Fitting a nanobody to a DNA repair protein

How does a binder grip a surface where oily side chains lie among charged and polar ones? On this methylated-DNA--protein-cysteine methyltransferase, a loop presents prolines and a phenylalanine beside helices bearing lysines, so covering the nonpolar patch risks cutting polar groups off from water.

Target sequence: MTLSIEVYKKLLKVQKGKVTTYGDLAKAVGLKNGQRVIGMIMKNNPFPVIIPCHRVVKFNGEIGGYAYGEKIKSNMLSKEGITIKDGKILDFDIKKHSF

Starting nanobody: QVQLVESGGGLVQAGGSLRLSCAASGRTFDDYVMGWYRQAPGKQRELVAAILGDVITKYGDFVKGRFTISRGNAKNTVYLQMNSLSVEDTAVYYCAAGRWNIFTGSGDSPSAYKYWGQGTQVTVSS

Here is the predicted structure of the unmutated complex.
């Protein structure tokens, strides 16, 4: 099982209404300081939405970029019950998935 | 030399089932999406099913739960179980393998797949 598939399997556990961060996902697969590696794996996601890379956000709760634009990412998260104000997730600590 | 070889096609009555196999050789496809496309005469190739790893799957809208893609015990073998076949499923079915990122387009774009088999004919009679 390759690192990318390991990351995607972890990300699939992040359910609707929850988010994770690049750092937390890196830790979940045993990468020290692996945020950039996770970022590249998200860019290489062949099955957007099915593999929910839109649920991966910055460490501070900023939603960040998305392949189809920040507005689409924000809309997808909002439809999943995540309130976003000024590009940041409200109640971020509660909305974070625990690995 | 990389090869994708399809098998399991043939003639089947409407309502019937077929199981397609695709054997890949010549390299490791661990990080590749592998999948099935089909092409009927006069139509463009369309995604039937794709799989990443052993469990992450995507299906064309027309599948409607009738087909299942899986990855076999041989590690480089991909299967397509086709149930409840209808005349509209008549086509040449191609195995494909490729890598891409979400910035190069949809995962159902044929241009994202580097390797293709020669195809196997599936014919559904009424």
């Amino acid at each position: 099982m390759t690192l990318s598939i390991e990351v995607y399997k972890k990300l699939l556990k992040v359910q609707k209404g929850k988010v994770t961060t690049y750092g937390d996902l890196a830790k979940a697969v045993g990468l020290k300081n692996g945020q950039r590696v996770i970022g590249m794996i998200m860019k290489n996601n062949p099955f957007p939405v099915i593999i929910p890379c839109h649920r991966v956000v910055k460490f501070n709760g900023e939603i960040g970029g998305y392949a189809y634009g920040e507005k689409i990412k924000s809309n997808m998260l909002s439809k999943e019950g995540i309130t976003i104000k000024d590009g940041k997730i409200l109640d971020f600590d509660i909305k974070k998935h625990s690995f | 030399q990389v090869q994708l070889v399809e098998s399991g096609g043939g003639l089947v009555q409407a309502g019937g089932s077929l199981r397609l196999s695709c054997a890949a050789s010549g390299r490791t496809f661990d990080d590749y999406v592998m999948g099935w496309y089909r092409q009927a005469p006069g139509k463009q190739r369309e995604l039937v099913a794709a799989i990443l790893g052993d469990v992450i799957t995507k299906y064309g809208d027309f599948v409607k739960g009738r087909f299942t893609i899986s990855r076999g015990n041989a590690k480089n073998t991909v299967y397509l179980q086709m149930n409840s076949l209808s005349v509209e499923d008549t086509a040449v079915y191609y195995c494909a393998a490729g890598r891409w990122n979400i910035f190069t387009g949809s995962g159902d774009s044929p241009s994202a797949y580097k390797y293709w088999g020669q195809g196997t004919q599936v014919t559904v009679s009424s």

Residues are numbered sequentially along each chain, without an antibody numbering scheme. Every structure here, and every gain, loss or tie, is computed rather than measured. Each variant is made from, and compared with, the best design so far. Mutations are always in the binder.

Q: What happens with W100Y and N101I in CDR3, where W100 rests on target P46 and N101 on target N44?

A: Predicted affinity is about the same, so the starting design stays. Y100 keeps that proline contact and hydrogen bonds to target S4, while I101 only grazes target N44. The changes may offset each other.

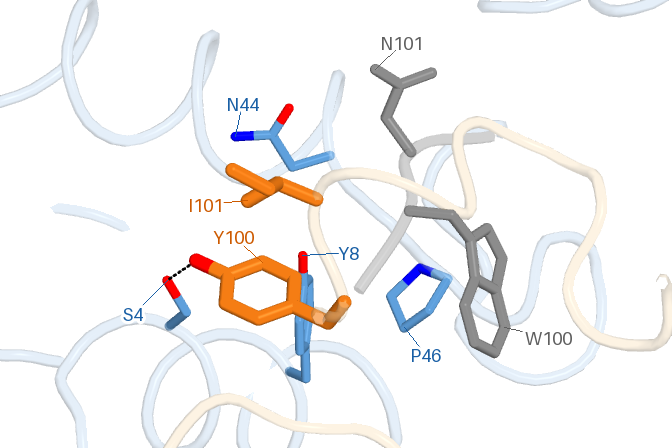
W100Y and N101I near target S4, Y8, N44 and P46, with old side chains gray, new ones orange and target residues blue. Each close-up shows one of several predicted models, with close polar atoms joined by dashes; the discussion ignores those that don't recur across predictions.

Q: What about V55D, G98F and G107A? V55 grazes target K9, G98 has no steady partner, and G107 brushes target P46.

A: Predicted affinity increases, and all three are carried forward. D55 forms a salt bridge with target K9, and F98 just reaches target P46. A107 makes a backbone-to-backbone hydrogen bond with that proline and lies against target F47. Charge pairing and a less flexible CDR3 could both contribute, but no mutation is isolated.

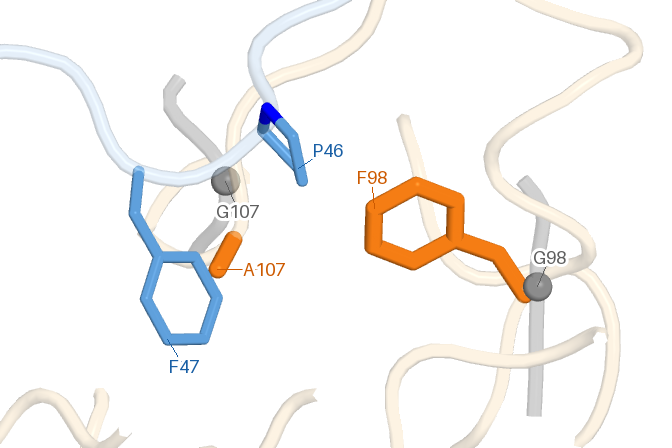
G107A and G98F beside target P46 and F47.

Q: How do I51L, F98I and S106D fare? Binder I51 lightly touches target F47, F98 target P46, and S106 target P46 and P48.

A: They bring a predicted loss and are dropped. L51 changes little, D106 also brushes target Y68, and I98 has no lasting contact. Losing the ring or placing a charge beside the prolines may be responsible.

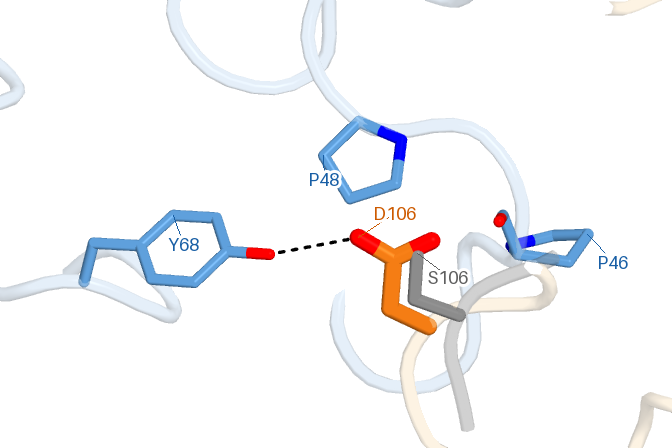
S106D with target P46, P48 and Y68.

Q: What does S106T do alone, replacing the serine that skims target P46 and P48?

A: It is predicted to stabilize the complex and is kept. T106 settles against target P48, probably because its extra methyl group meets the nonpolar proline ring.

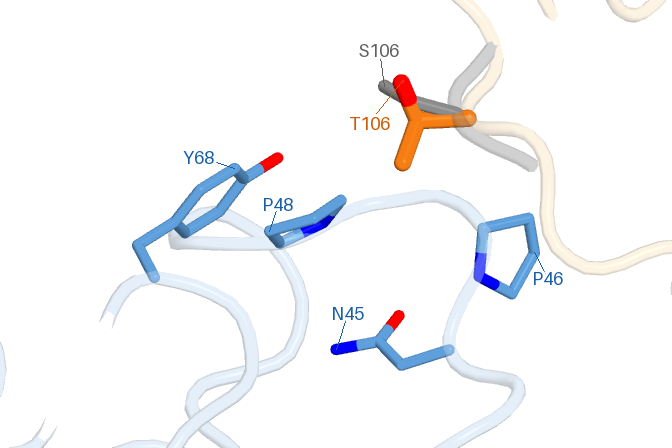
S106T among target N45, P46, P48 and Y68.

Q: What follows from L52F, G53S and F98L? In CDR2, L52 contacts target I5, Y8, P46 and F47, and G53 grazes target I5; F98 now leans on target P46.

A: The predicted loss is large, and the variant is discarded. It cannot be placed reliably on the target, so its contacts are unknown. Crowding at the enclosed position 52 is one possible cause.

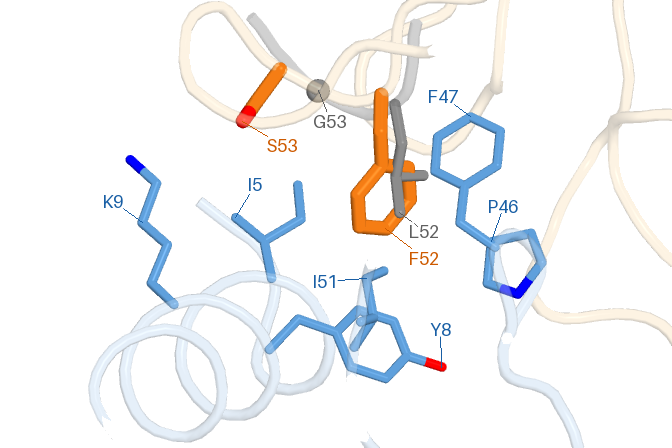
L52F and G53S with target I5, Y8, K9, P46, F47 and I51.

Q: And F98I with T106I, where F98 sits on target P46 and T106 on target P48?

A: The pair is expected to hurt and is not kept. I106 contacts target P48 and Y68, but I98 loses its partner. Both variants containing F98I fall behind, hinting that isoleucine cannot match the ring's reach, though neither isolates it.

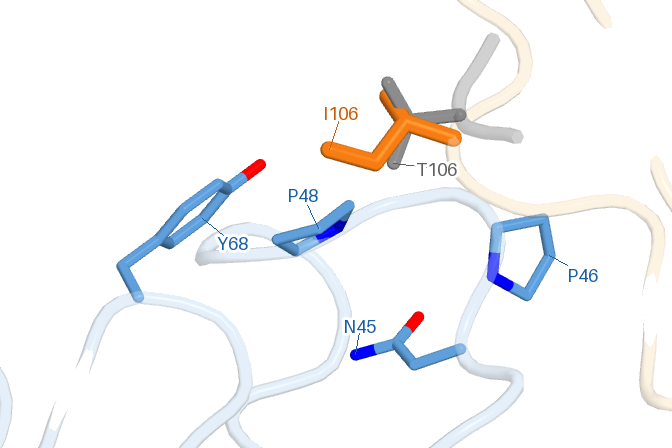
T106I among target N45, P46, P48 and Y68.

Q: What comes of T57I, F98H and A107V? T57 skims target F47 and I50, F98 meets target P46, and A107 hydrogen bonds to that proline and touches target F47.

A: Predicted affinity decreases sharply, so none is retained. I57 remains peripheral and V107 keeps the hydrogen bond, but H98 and the unchanged L52 lose their packing against target P46. A more polar ring at 98 or extra bulk at 107 may disturb the fit.

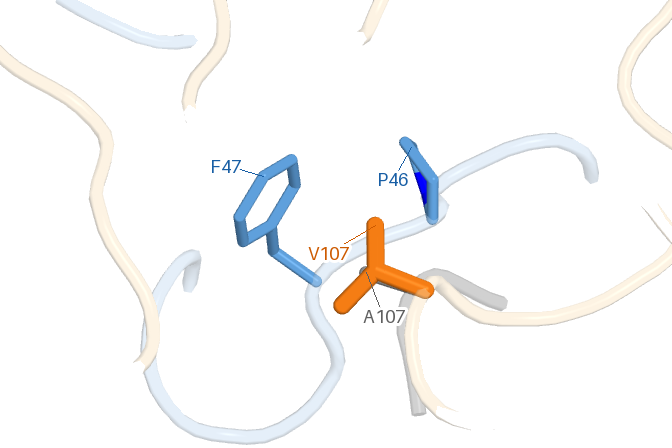
A107V beside target P46 and F47.

Q: What is the effect of F103S, at a CDR3 position with no regular target contact?

A: The prediction hardly moves, and the best design so far stands. S103 only brushes target N44, suggesting that neither side chain contributes much.

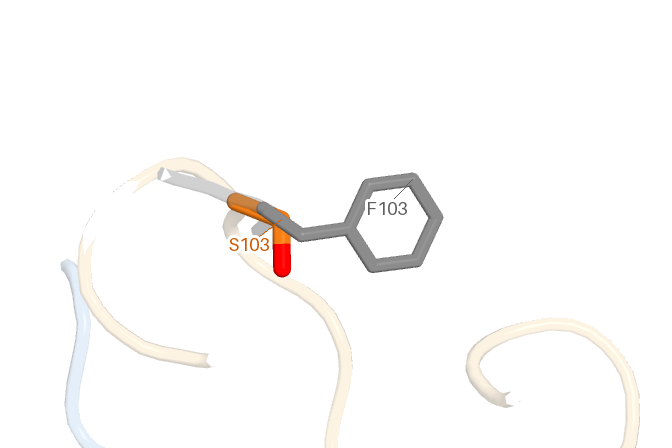
F103S, with no target residue near enough to draw.

Q: What does V33E do in CDR1, where valine lies against target P46 and F47?

A: It is predicted to destabilize the complex greatly and is rejected. No dependable binding arrangement emerges. Glutamate would probably have to shed water against these nonpolar rings with no opposite charge to compensate.

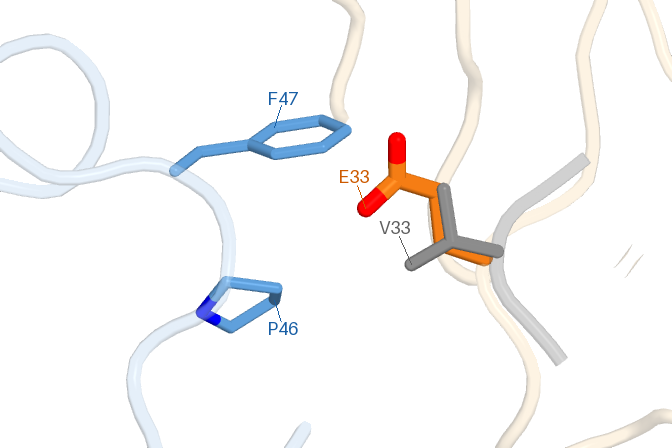
V33E beside target P46 and F47.

Q: How about I51V with I56N? Binder I51 grazes target F47, while I56 nestles against the target's L12, F47 and I51.

A: A large predicted loss rules the pair out, and the binding geometry becomes uncertain. A polar amide in the oily cluster around position 56 seems the likelier cause, although the mutations are not separated.

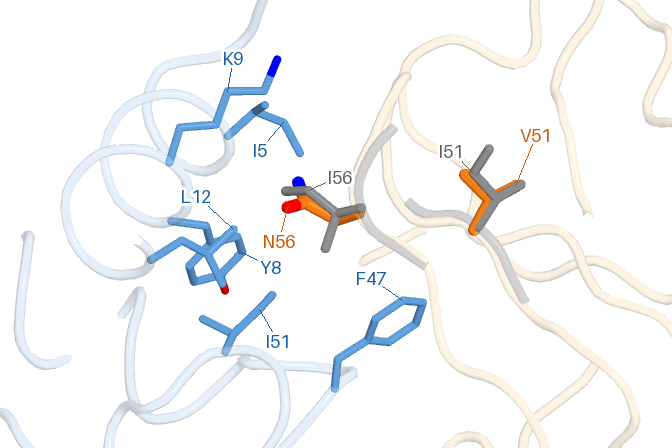
I56N and I51V, overlaid on the earlier pose, with target I5, Y8, K9, L12, F47 and I51.

Q: What do D31L and G53V do, given that D31 has no steady contact here and G53 just reaches target I5?

A: They are expected to hurt badly and are set aside. L31 grazes target M1 and V53 presses on target I5, but L52, K58 and W100 lose packing on target P46, F47 and S4, respectively. A side chain at 53 may wedge the surfaces apart.

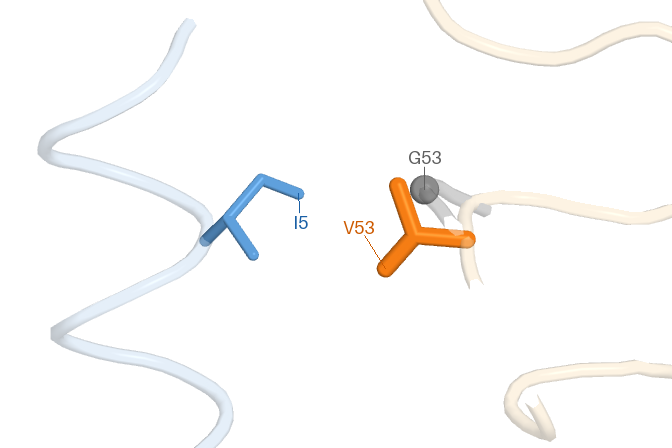
G53V next to target I5.

Q: What if L52V replaces the leucine surrounded by target I5, Y8, P46 and F47?

A: Predicted affinity decreases steeply, so leucine stays. V52 retains only target I5 and F47, and F98 also slips off target P46. Valine appears too short to fill this space.

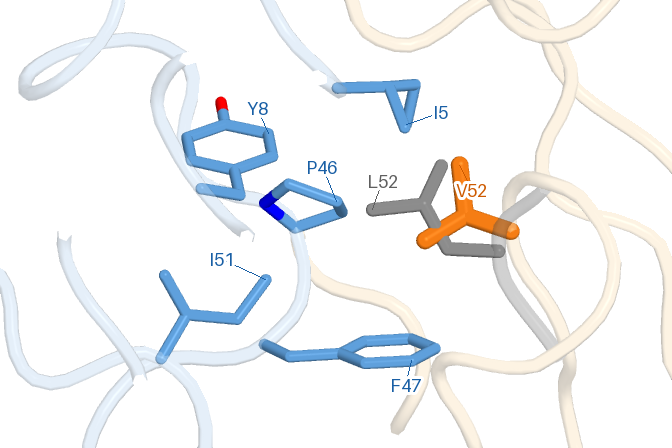
L52V among target I5, Y8, P46, F47 and I51.

Q: How does W100H fare, with the tryptophan now spanning target S4, I5, Y8 and P46?

A: It is roughly neutral in the prediction and is not adopted. H100 hydrogen bonds to target S4 and still covers target Y8 and P46. The polar bond may make up for the reduced packing.

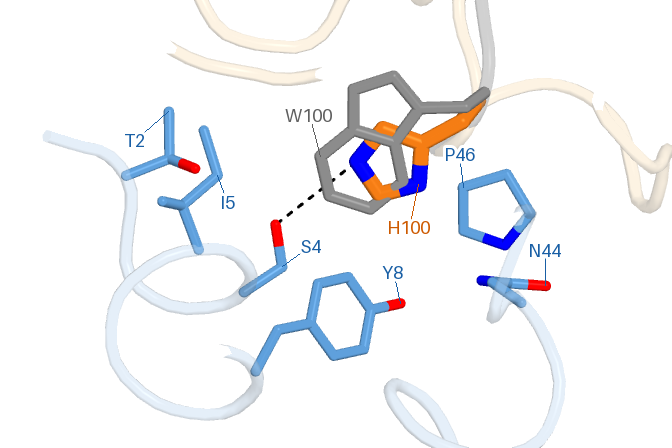
W100H with target T2, S4, I5, Y8, N44 and P46.

Q: What about W100F with F103S, changing that same tryptophan and the phenylalanine that lacks a target partner?

A: Together they give a predicted gain, and both are carried forward. F100 contacts target S4, I5 and P46, S103 skims target N44, and N101 gains a backbone hydrogen bond to that asparagine. Since F103S alone is neutral, the smaller nonpolar ring may help CDR3 settle, by itself or together with the serine.

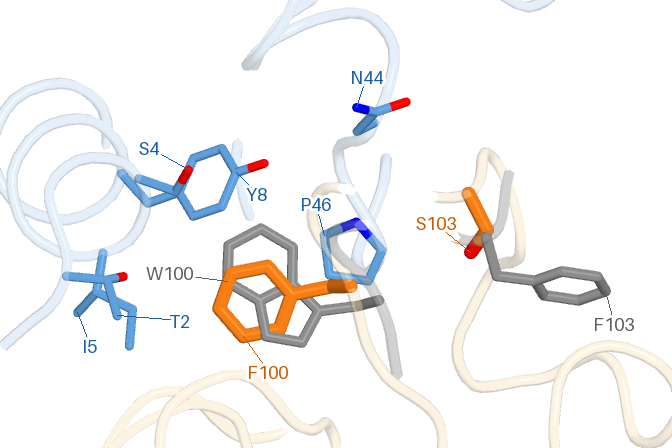
W100F and F103S with target T2, S4, I5, Y8, N44 and P46.

Q: What happens with A107L, where alanine hydrogen bonds to the backbone of target P46 and touches target F47?

A: The complex is predicted to be strongly destabilized, and alanine remains. L107 still meets target F47, but the hydrogen bond disappears, as does packing between binder T104 and target K43. The longer side chain probably holds the backbones apart.

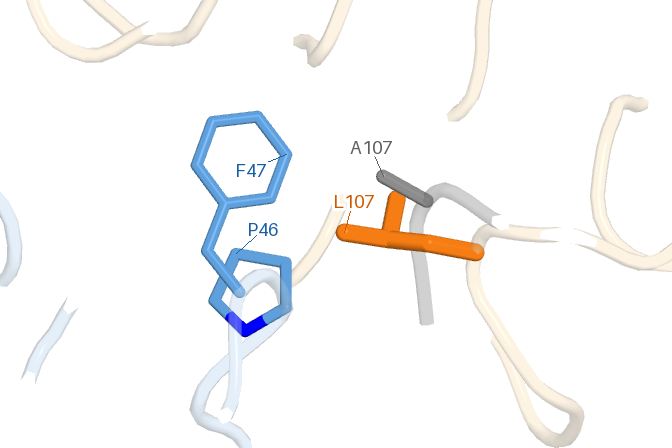
A107L beside target P46 and F47.

Q: What does N101I do alone? N101 now hydrogen bonds to target S4 and has a backbone hydrogen bond to target N44.

A: Predicted affinity increases, and the mutation joins the best design so far. I101 keeps the backbone bond and gives up the other, so the contacts do not explain the gain. Its earlier tie alongside W100Y suggests that context matters.

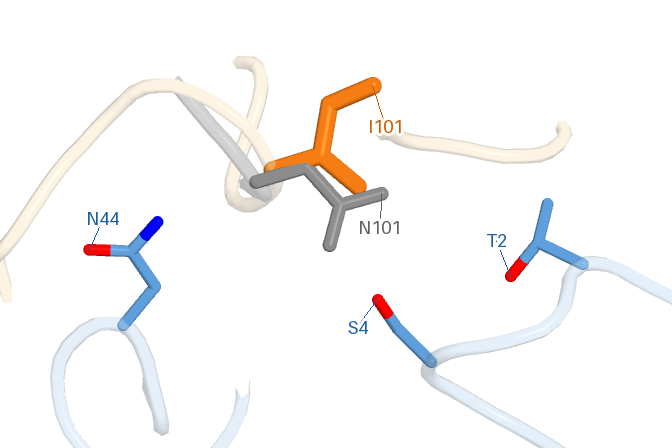
N101I near target T2, S4 and N44.

Q: How do F100W, I101N and A107L combine? F100 covers target S4, I5, Y8 and P46, while I101 and A107 make backbone hydrogen bonds to target N44 and P46, respectively.

A: The result is a large predicted loss, and none is kept. Both bonds vanish, W100 lies on target N44 and P46, and binder F98, T104 and T106 lose packing. A107L could account for much of this, given its effect alone, though the reversions may add to it.

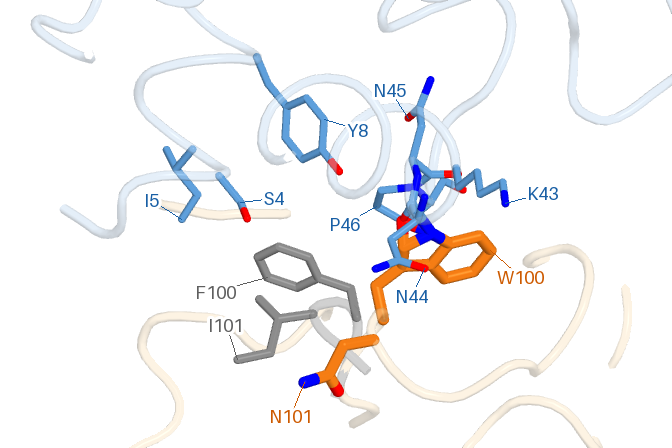
F100W and I101N with target S4, I5, Y8, K43, N44, N45 and P46.

Q: What does L52Y do at the leucine that contacts target I5, Y8, P46 and F47?

A: It is expected to hurt severely and is dropped. The modelling finds no trustworthy placement. Taken with the valine and phenylalanine variants, this suggests a space closely matched to leucine.

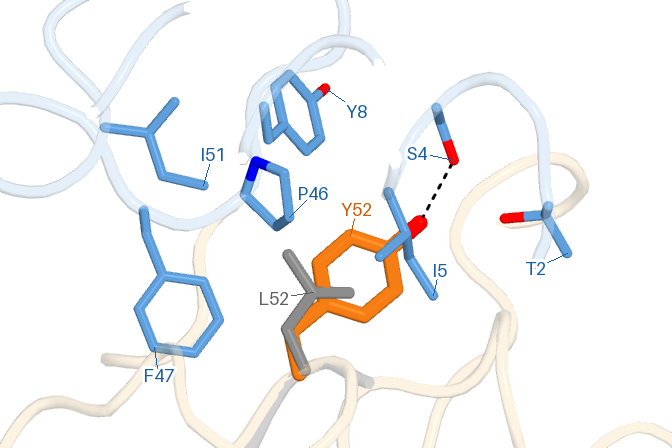
L52Y among target T2, S4, I5, Y8, P46, F47 and I51.

Q: And D31L with T104Y, where D31 now grazes target T2 and T104 rests on target K43?

A: Predicted affinity decreases, so neither is retained. L31 sits against target T2 and Y104 against target K43 and N44, but F100 loses target I5. Extra contact at the rim may come at the expense of the central fit.

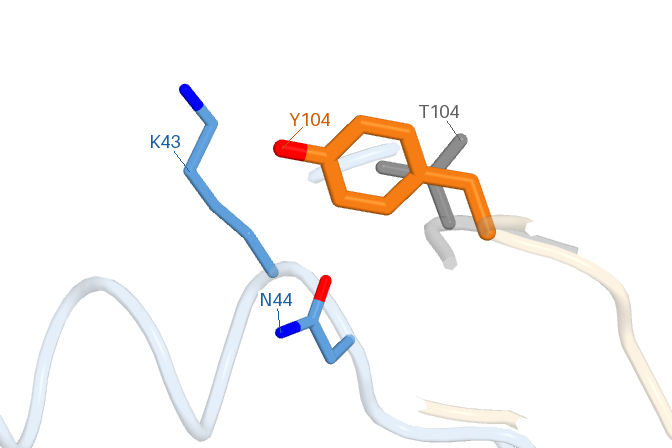
T104Y beside target K43 and N44.

The best design overall carries V55D, G98F, W100F, N101I, F103S, S106T and G107A. Its predicted affinity is far above that of the start, and its interface is modelled with confidence.

Final sequence: QVQLVESGGGLVQAGGSLRLSCAASGRTFDDYVMGWYRQAPGKQRELVAAILGDDITKYGDFVKGRFTISRGNAKNTVYLQMNSLSVEDTAVYYCAAFRFIISTGTADSPSAYKYWGQGTQVTVSS

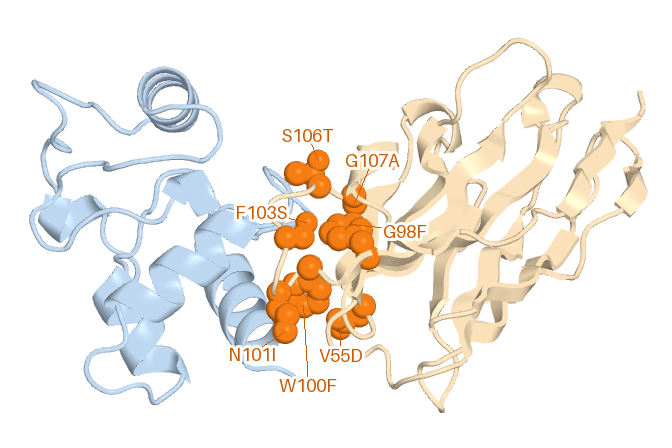
The final complex, with the target pale blue, the binder pale orange and side chains that differ from the start as orange spheres.

The predictions favor a closely fitted nonpolar surface around target P46 and F47, supplied by binder V33, A50, L52, I56, F98 and A107. Size appears to matter most at 52, which prefers leucine, and at 107, where alanine allows the backbone hydrogen bond. Position 100 accepts several aromatic rings, with phenylalanine in the best combination. Isoleucine is favored at 101, and threonine at 106 against target P48. Charge seems suited to places where it has a partner, as binder D55 has in target K9.

The predictions argue against a charge at 33, a shorter or aromatic side chain at 52, and bulk at 107. Less certainly, because these mutations come in combinations, they also discourage a polar residue at 56, replacing G53, and giving up the phenylalanine at 98.